Editing a minibinder against a Pontibacter STAS/SEC14 protein

The target, a STAS/SEC14 domain-containing protein from Pontibacter qinzhouensis: MAYLHSTLTRPANMLLHINNVIQMRYSASADVLTVKWPDVRGVAVPELRYAFEMMGDVLRHYDIKKLLIDSSSNATEIVPTAYLQLMEELLGTFTATRLQKVARLSASNSAKEAILTFYTSLVAGKKLKGILFSNFYVKKEAITWLTNN

The starting binder, 78 residues long: MRRRESEEEVLLMILARIADGSDDIPPSLRISLKSIDEDTVIELLRYRLSSQKDLSPEIKEQIIREARRIIRKAKQAQ

Here is the predicted structure of the unmutated complex.
């Protein structure tokens, strides 16, 4: 059995991208890209679109198979329709990547967050053909699910 | 493809309004709801909610109540 060069060339644990909108960290031990989701209240739509395009580039460039969308720090306030449209567009692009599993980590179990979680699950079911999706409230459970072979 | 996708898109637009908290009804939602009655949308919503084990019955009924409010407002032309 040959030792695979891909395991030798995979990036170590590292911060892949950070700006005032989005932070992406790759864990080599778990083989998971974690994206800390922005608080959209103070972010203009063009900045969100740019951040989402950068995320797509990272997914393709590093052949990411497992993604954690960490929304746990976000306030459960009004979510603008333009943001929801960008999310739907983004999820639609995931079928052109090597993604296998996507986990979303929710902020709280409030009524408003429950609606967002339900909406996101419906959009994921529509857009993520061939990619497993699940929503979580506990980070450890999300990581366990993502890494379960 | 046309009719089924139209009904699910309407449902998604309604859920987006609930998440947004806005009472503004976009023209596209008003137009789509001219040909789709309230009971059709609510039946689809209940079907999708029935598979959501993590949502309490109270939250499910709140979502249904809010969806009816938005549909009725959208159907109130002028």
């Amino acid at each position: 059995m040959a030792y695979l060069h891909s395991t030798l060339t995979r990036p170590a644990n590292m911060l892949l991208h950070i700006n005032n909108v989005i932070q992406m960290r790759y864990s080599a031990s778990a083989d998971v890209l974690t994206v800390k989701w922005p608080d959209v209240r103070g972010v203009a739509v063009p900045e969100l679109r740019y951040a989402f395009e950068m995320m797509g580039d990272v997914l393709r460039h590093y052949d990411i198979k497992k993604l954690l969308i960490d929304s746990s720090s976000n306030a459960t306030e009004i979510v603008p329709t333009a943001y929801l449209q960008l999310m739907e567009e983004l999820l639609g692009t995931f079928t052109a990547t090597r993604l296998q599993k996507v986990a979303r980590l929710s902020a709280s179990n409030s009524a408003k967050e429950a609606i967002l979680t339900f909406y996101t699950s419906l959009v994921a079911g529509k857009k993520l053909k061939g990619i497993l999706f699940s929503n979580f409230y506990v980070k450890k459970e999300a990581i366990t699910w993502l890494t379960n072979n | 493809m046309r009719r089924r996708e139209s009904e699910e898109e309407v449902l998604l637009m309604i859920l987006a309004r609930i998440a947004d908290g806005s009472d503004d009804i976009p023209p596209s939602l008003r137009i789509s709801l001219k040909s789709i009655d309230e009971d059709t949308v609510i039946e689809l919503l209940r079907y999708r909610l029935s598979s959501q084990k993590d949502l309490s019955p109270e939250i499910k009924e709140q979502i249904i109540r809010e969806a009816r409010r938005i549909i009725r407002k959208a159907k109130q032309a002028q």

The site centred on a target helix bearing Ile115, Phe118, Tyr119 and Leu122, against which the binder laid its first, third and fourth helices. Nearby, the binder made hydrogen bonds to target Val79 and Thr81. All structures and binding outcomes here were computed, not measured.

Each mutant was built on and compared with the reference, the best design up to that point. Edited positions are the binder's, and the residues they touch are the target's.

The first mutant changed leucine 12 to proline and leucine 15 to valine, both in the first helix. Leu12 had packed on Tyr119, Leu122 and Val123, and Leu15 on Phe118. With these edits, predicted affinity held steady, and the reference stayed. Pro12 lost Val123 while Val15 added Tyr119 and Leu122, so losses and gains may have balanced.

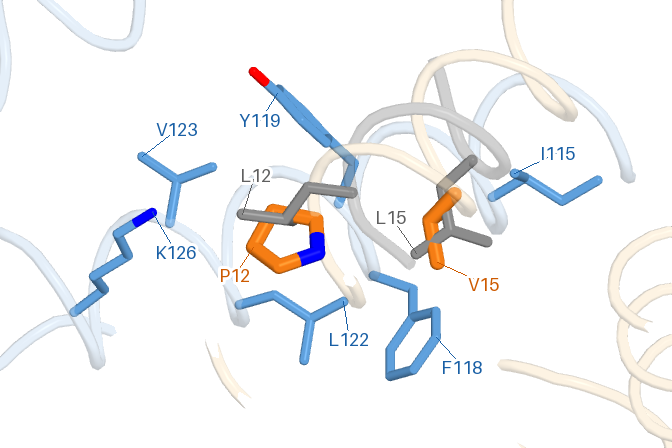
Leucine 12 to proline and leucine 15 to valine near Phe118, Tyr119 and Leu122, with old side chains gray, new ones orange and target residues blue. In every panel, a dashed line is a polar contact in that particular model; the text counts only contacts that most of the models share.

Next came leucine 12 to tyrosine, at the same contact with Tyr119, Leu122 and Val123. The binder's modelled hold loosened sharply, and the edit was dropped. No reliable bound structure emerged, perhaps because the ring was too bulky here.

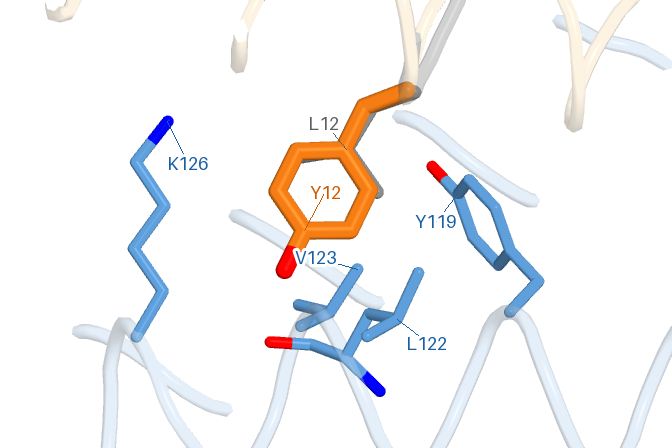
Leucine 12 to tyrosine, overlaid on the reference pose beside Tyr119, Leu122 and Val123.

Aspartate 20 to arginine was paired with leucine 45 to alanine. Asp20 had hydrogen-bonded to Thr81, and Leu45, in the third helix, had packed on Phe118. For predicted binding, the pair was inconsequential and was not kept. Arg20 preserved the bond and also packed on Thr81, possibly compensating for Ala45, which only grazed Phe118.

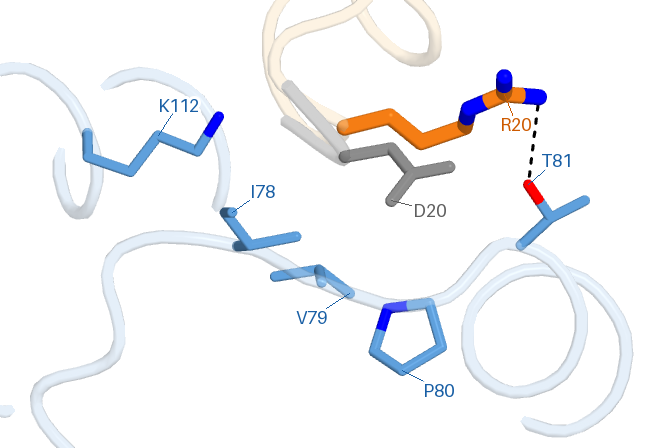
Aspartate 20 to arginine near Val79, Pro80 and Thr81.

Aspartate 54 to valine altered a loop residue with no steady target contact. Predicted affinity improved, and this mutant became the reference. Val54 packed on Tyr137, and binder Gln52 gained a hydrogen bond to Ser121. A nonpolar side chain probably suited the aromatic ring better than a carboxylate, which is costly to strip of water.

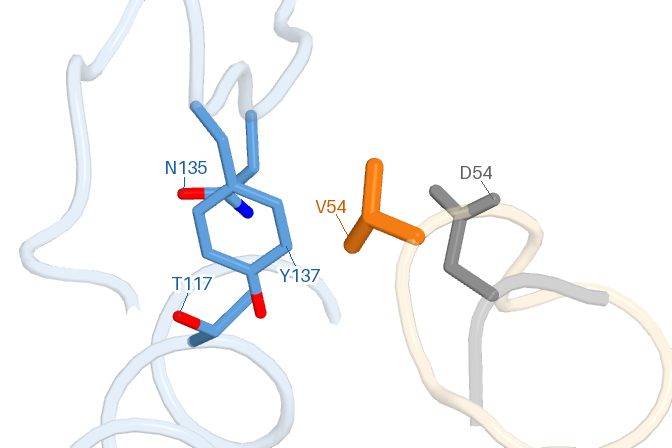
Aspartate 54 to valine near Thr117, Asn135 and Tyr137.

The following mutant combined glutamate 8 to aspartate with arginine 48 to threonine. Glu8 had no lasting contact, while Arg48 lay against Phe118 and Leu122. Computed affinity fell, and both edits were discarded. Thr48 kept the same partners and Asp8 gained none, so the contacts did not explain the loss. Both new residues are poorer helix formers, which may have mattered.

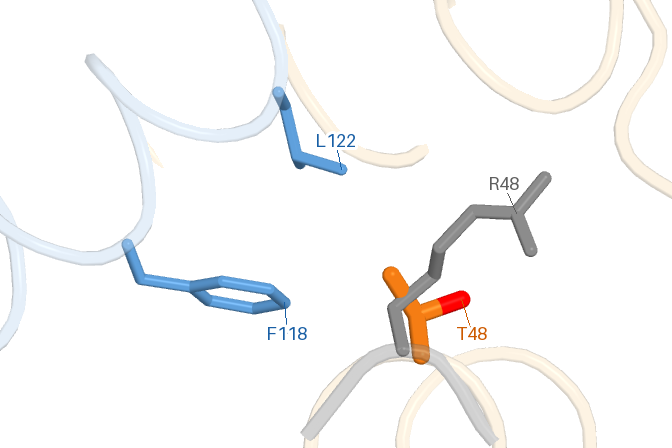
Arginine 48 to threonine beside Phe118 and Leu122.

Leucine 12 to tyrosine returned, now with aspartate 20 to asparagine. The old residues touched the Tyr119 patch and Thr81, respectively. The predicted hold weakened greatly, leaving the reference in place. Asn20 kept its hydrogen bond, but Tyr12 traded Tyr119 and Val123 for Lys126 while retaining Leu122. Tyrosine was the likely cause, having done similar harm alone.

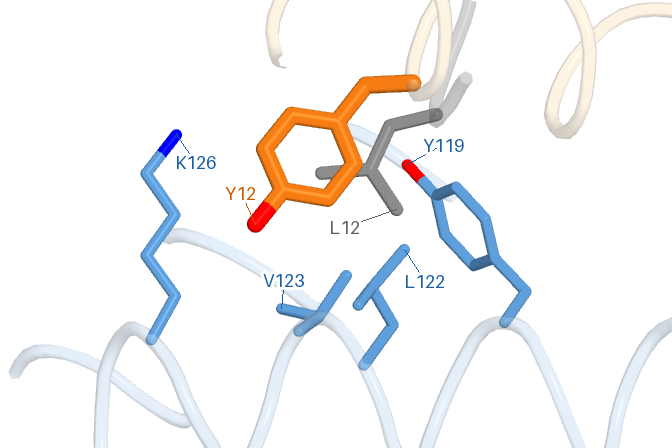
Leucine 12 to tyrosine among Tyr119, Leu122, Val123 and Lys126.

Glutamine 52 to methionine came with glutamine 62 to alanine. Gln52, in the loop, had packed on Phe118 and bonded to Ser121, and Gln62, in the fourth helix, had brushed Ala111. The pair made little difference to modelled binding and was set aside. Ala62 lost contact, and Met52 packed on Thr117, Phe118 and Ser121, apparently making up for the missing hydrogen bond.

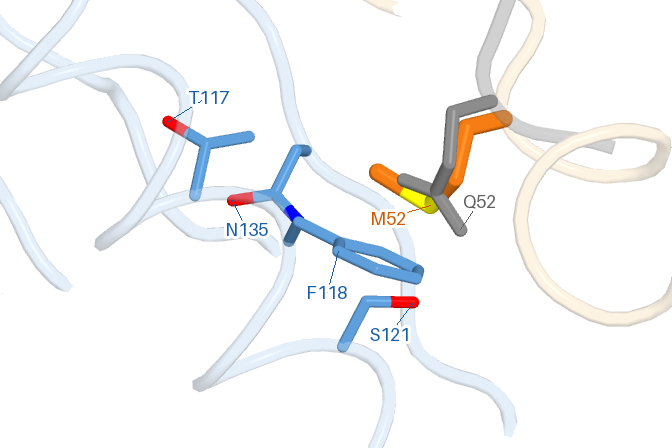
Glutamine 52 to methionine near Thr117, Phe118 and Ser121.

Another mutant changed leucine 11 to proline and glycine 21 to glutamine. Leu11 had packed on Leu122, and Gly21, in a loop, had grazed Lys112. Predicted affinity was severely compromised, and neither edit was kept. The complex could not be modelled with confidence. Proline can disrupt a helix and glycine permits unusual turns, so either edit could have been responsible.

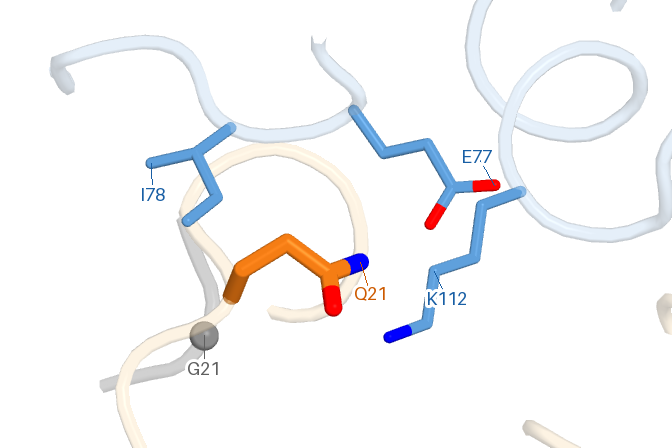
Glycine 21 to glutamine near Glu77, Ile78 and Lys112.

Leucine 15 to glutamine was tested alone, at a position packing on Phe118. Computed affinity fell steeply, and the edit was rejected. No dependable pose was found. Since valine had been tolerated in the first mutant, the likely problem was a polar amide in a hydrophobic patch.

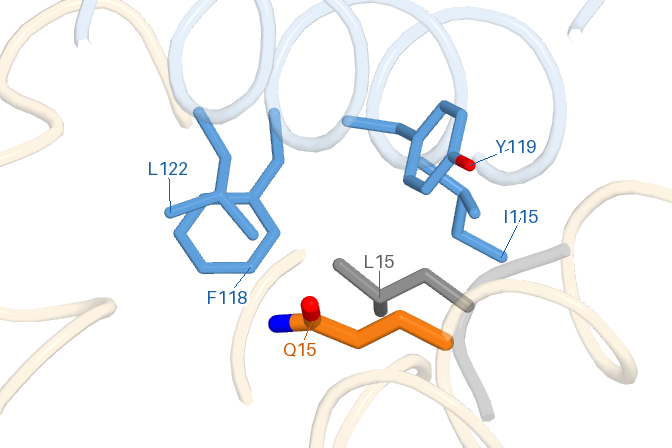
Leucine 15 to glutamine near Ile115, Phe118, Tyr119 and Leu122.

Alanine 16 to glycine accompanied leucine 49 to methionine. Ala16 had lightly touched Leu84 and Tyr119, and Leu49 had packed on Phe118. The modelled hold loosened, so the reference stood. Both positions kept their partners and binder Val54 even gained some, leaving the decline unexplained by contacts. Glycine may have destabilized the first helix.

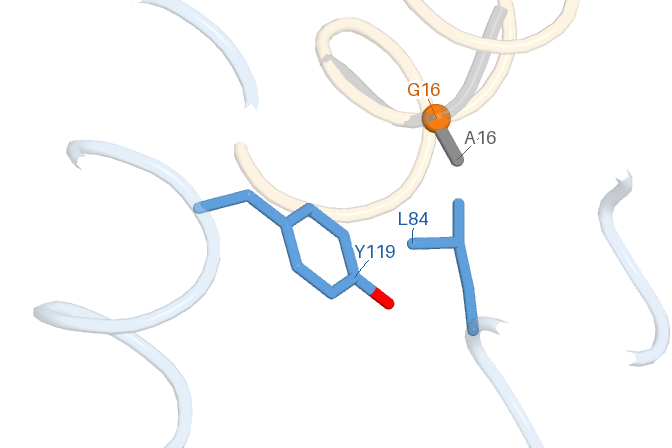
Alanine 16 to glycine beside Leu84 and Tyr119.

Isoleucine 18 to glutamate was combined with glutamine 52 to leucine. Ile18 had packed on Ile115 and made a backbone hydrogen bond to Lys112, while Gln52 met Phe118 and Ser121. For predicted binding, the pair was very harmful and was abandoned. No trustworthy pose resulted. Position 52 had accepted methionine, so a charge against Ile115 was the stronger suspect, though it was never tested alone.

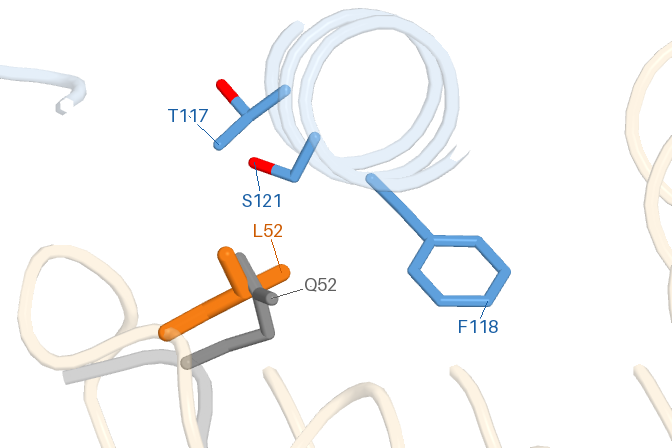
Glutamine 52 to leucine near Thr117, Phe118 and Ser121.

Isoleucine 18 to leucine was then joined by alanine 19 to leucine. Ile18 met Ile115 and Lys112, and Ala19 made a backbone hydrogen bond with Val79. Predicted affinity improved, making this the new reference. Leu18 kept Ile115 but lost the Lys112 bond. Leu19 kept its backbone bond and packed on Val79, Leu84, Ile115, Leu116 and Tyr119. Filling that hydrophobic pocket plausibly helped, although the edits were not separated.

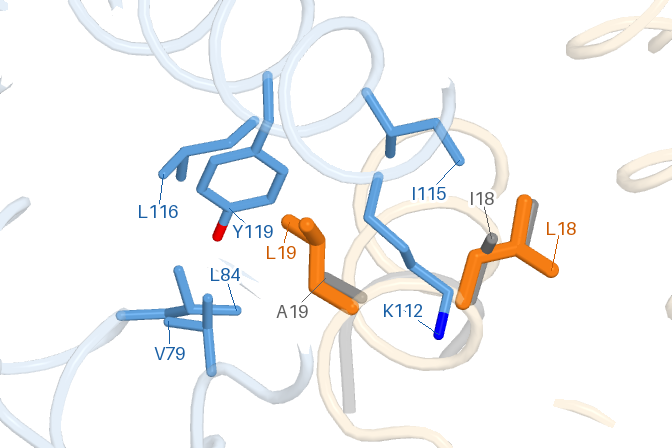
Alanine 19 to leucine and isoleucine 18 to leucine among Val79, Leu84, Ile115, Leu116 and Tyr119.

Leucine 49 to methionine reappeared with leucine 55 to alanine. These leucines had packed on Phe118 and Ala114, respectively. Computed affinity was about level, and the reference was retained. Met49 still met Phe118, and Ala55 only skimmed Ala114 and Tyr137, suggesting that bulk at position 55 was dispensable. The result also pointed toward glycine 16 as the earlier liability.

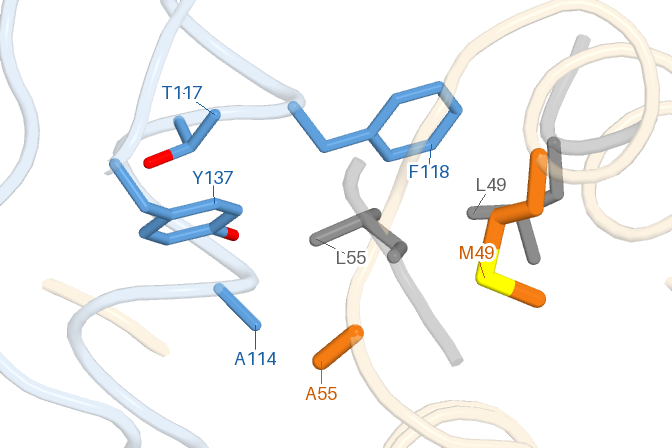
Leucine 55 to alanine and leucine 49 to methionine near Ala114, Phe118 and Tyr137.

Leucine 18 to phenylalanine and isoleucine 63 to leucine changed residues that both packed on Ile115. The predicted hold slackened, and the pair was dropped. Both still touched Ile115, and Phe18 regained the backbone bond to Lys112, but binder Gln52 lost its bond to Ser121. The new shapes may have fitted less well, though the contacts gave no clear answer.

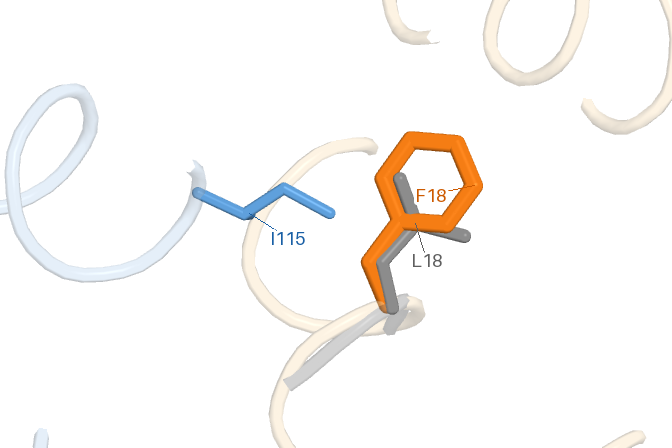
Leucine 18 to phenylalanine beside Ile115.

Isoleucine 59 to arginine altered a fourth-helix residue that made only glancing contact with Ala114. The edit was beneficial for modelled binding and entered the reference. Arg59 hydrogen-bonded to the backbone of Asn109 and packed on Ser110, Ala111 and Ala114. Its long chain and polar tip seemed to suit this spot, where a target loop runs into the helix.

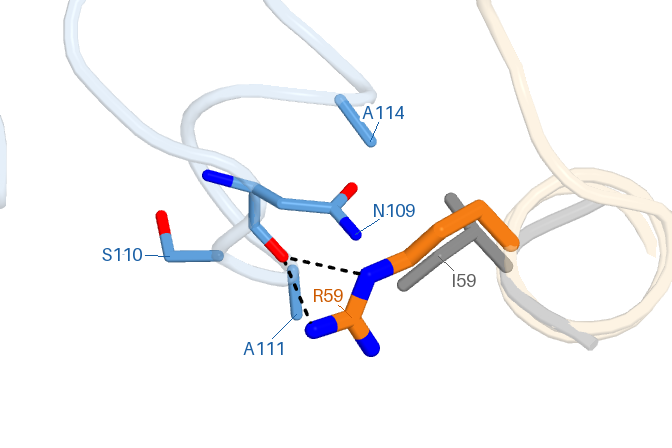
Isoleucine 59 to arginine near Asn109, Ser110, Ala111 and Ala114.

Leucine 45 to serine was paired with leucine 49 to tyrosine, at third-helix positions that both packed on Phe118. Predicted affinity was badly compromised, and the mutant was discarded. It gave no credible pose. A polar serine, an oversized tyrosine or both may have spoiled the packing around Phe118.

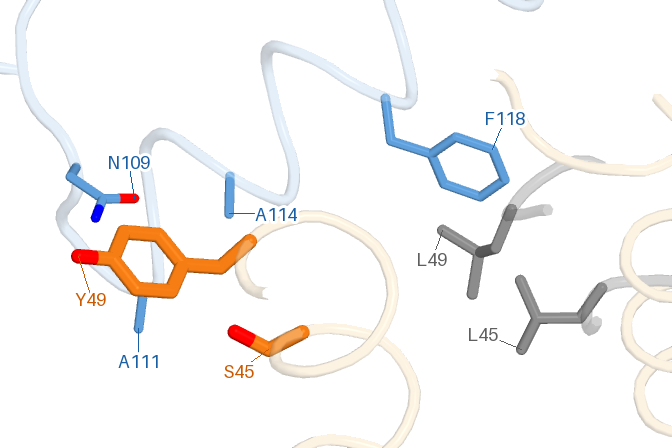
Leucine 49 to tyrosine and leucine 45 to serine, overlaid on the reference pose near Ala114 and Phe118.

Glutamine 52 to phenylalanine came with glutamate 66 to glycine. Gln52 contacted Phe118 and Ser121, and Glu66 just reached Ile115. Computed affinity held steady, and neither edit was adopted. Gly66 made no stable contact, while Phe52 packed on Thr117, Phe118 and Ser121, again suggesting that packing could replace the hydrogen bond.

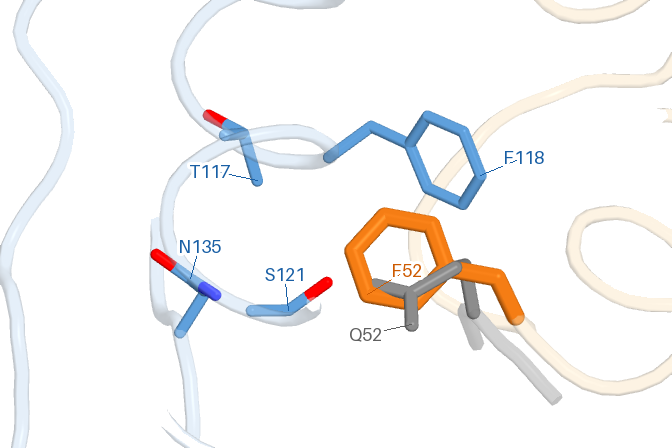
Glutamine 52 to phenylalanine near Thr117, Phe118 and Ser121.

The best design carried isoleucine 18 to leucine, alanine 19 to leucine, aspartate 54 to valine and isoleucine 59 to arginine. It had a confidently modelled interface and was predicted to bind far better than the starting binder.

Its sequence: MRRRESEEEVLLMILARLLDGSDDIPPSLRISLKSIDEDTVIELLRYRLSSQKVLSPERKEQIIREARRIIRKAKQAQ

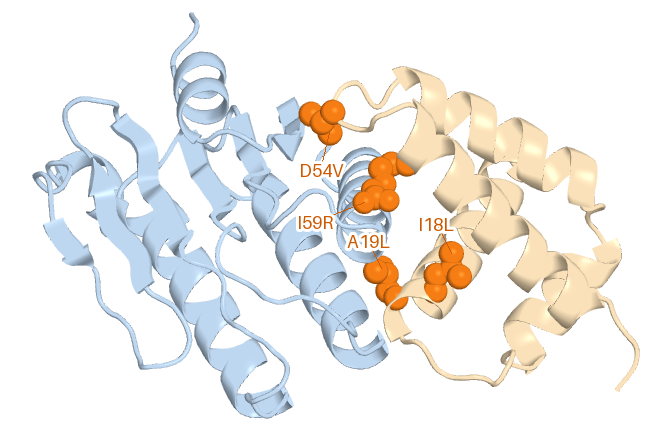
The final complex, with the target pale blue, the binder pale orange and side chains that differ from the start as orange spheres.

Overall, the predictions favored aliphatic side chains at binder positions 12, 15 and 18, covering target Ile115, Phe118, Tyr119 and Leu122, and leucine at 19 in the pocket by Val79 and Leu84. Binder Leu45, Arg48 and Leu49 completed the packing around Phe118. At the edges, the predictions favored valine at 54 against Tyr137 and arginine at 59 reaching the Asn109 backbone. Position 20 bonded to Thr81 with each polar residue tried, and position 52 accepted glutamine, methionine or phenylalanine.

The clearest things to avoid were tyrosine at 12 and glutamine at 15. On the weaker evidence of paired edits, the predictions also disfavored charge or a ring at 18, proline at 11, glycine at 16, replacing Gly21 or Arg48, and serine at 45 together with tyrosine at 49.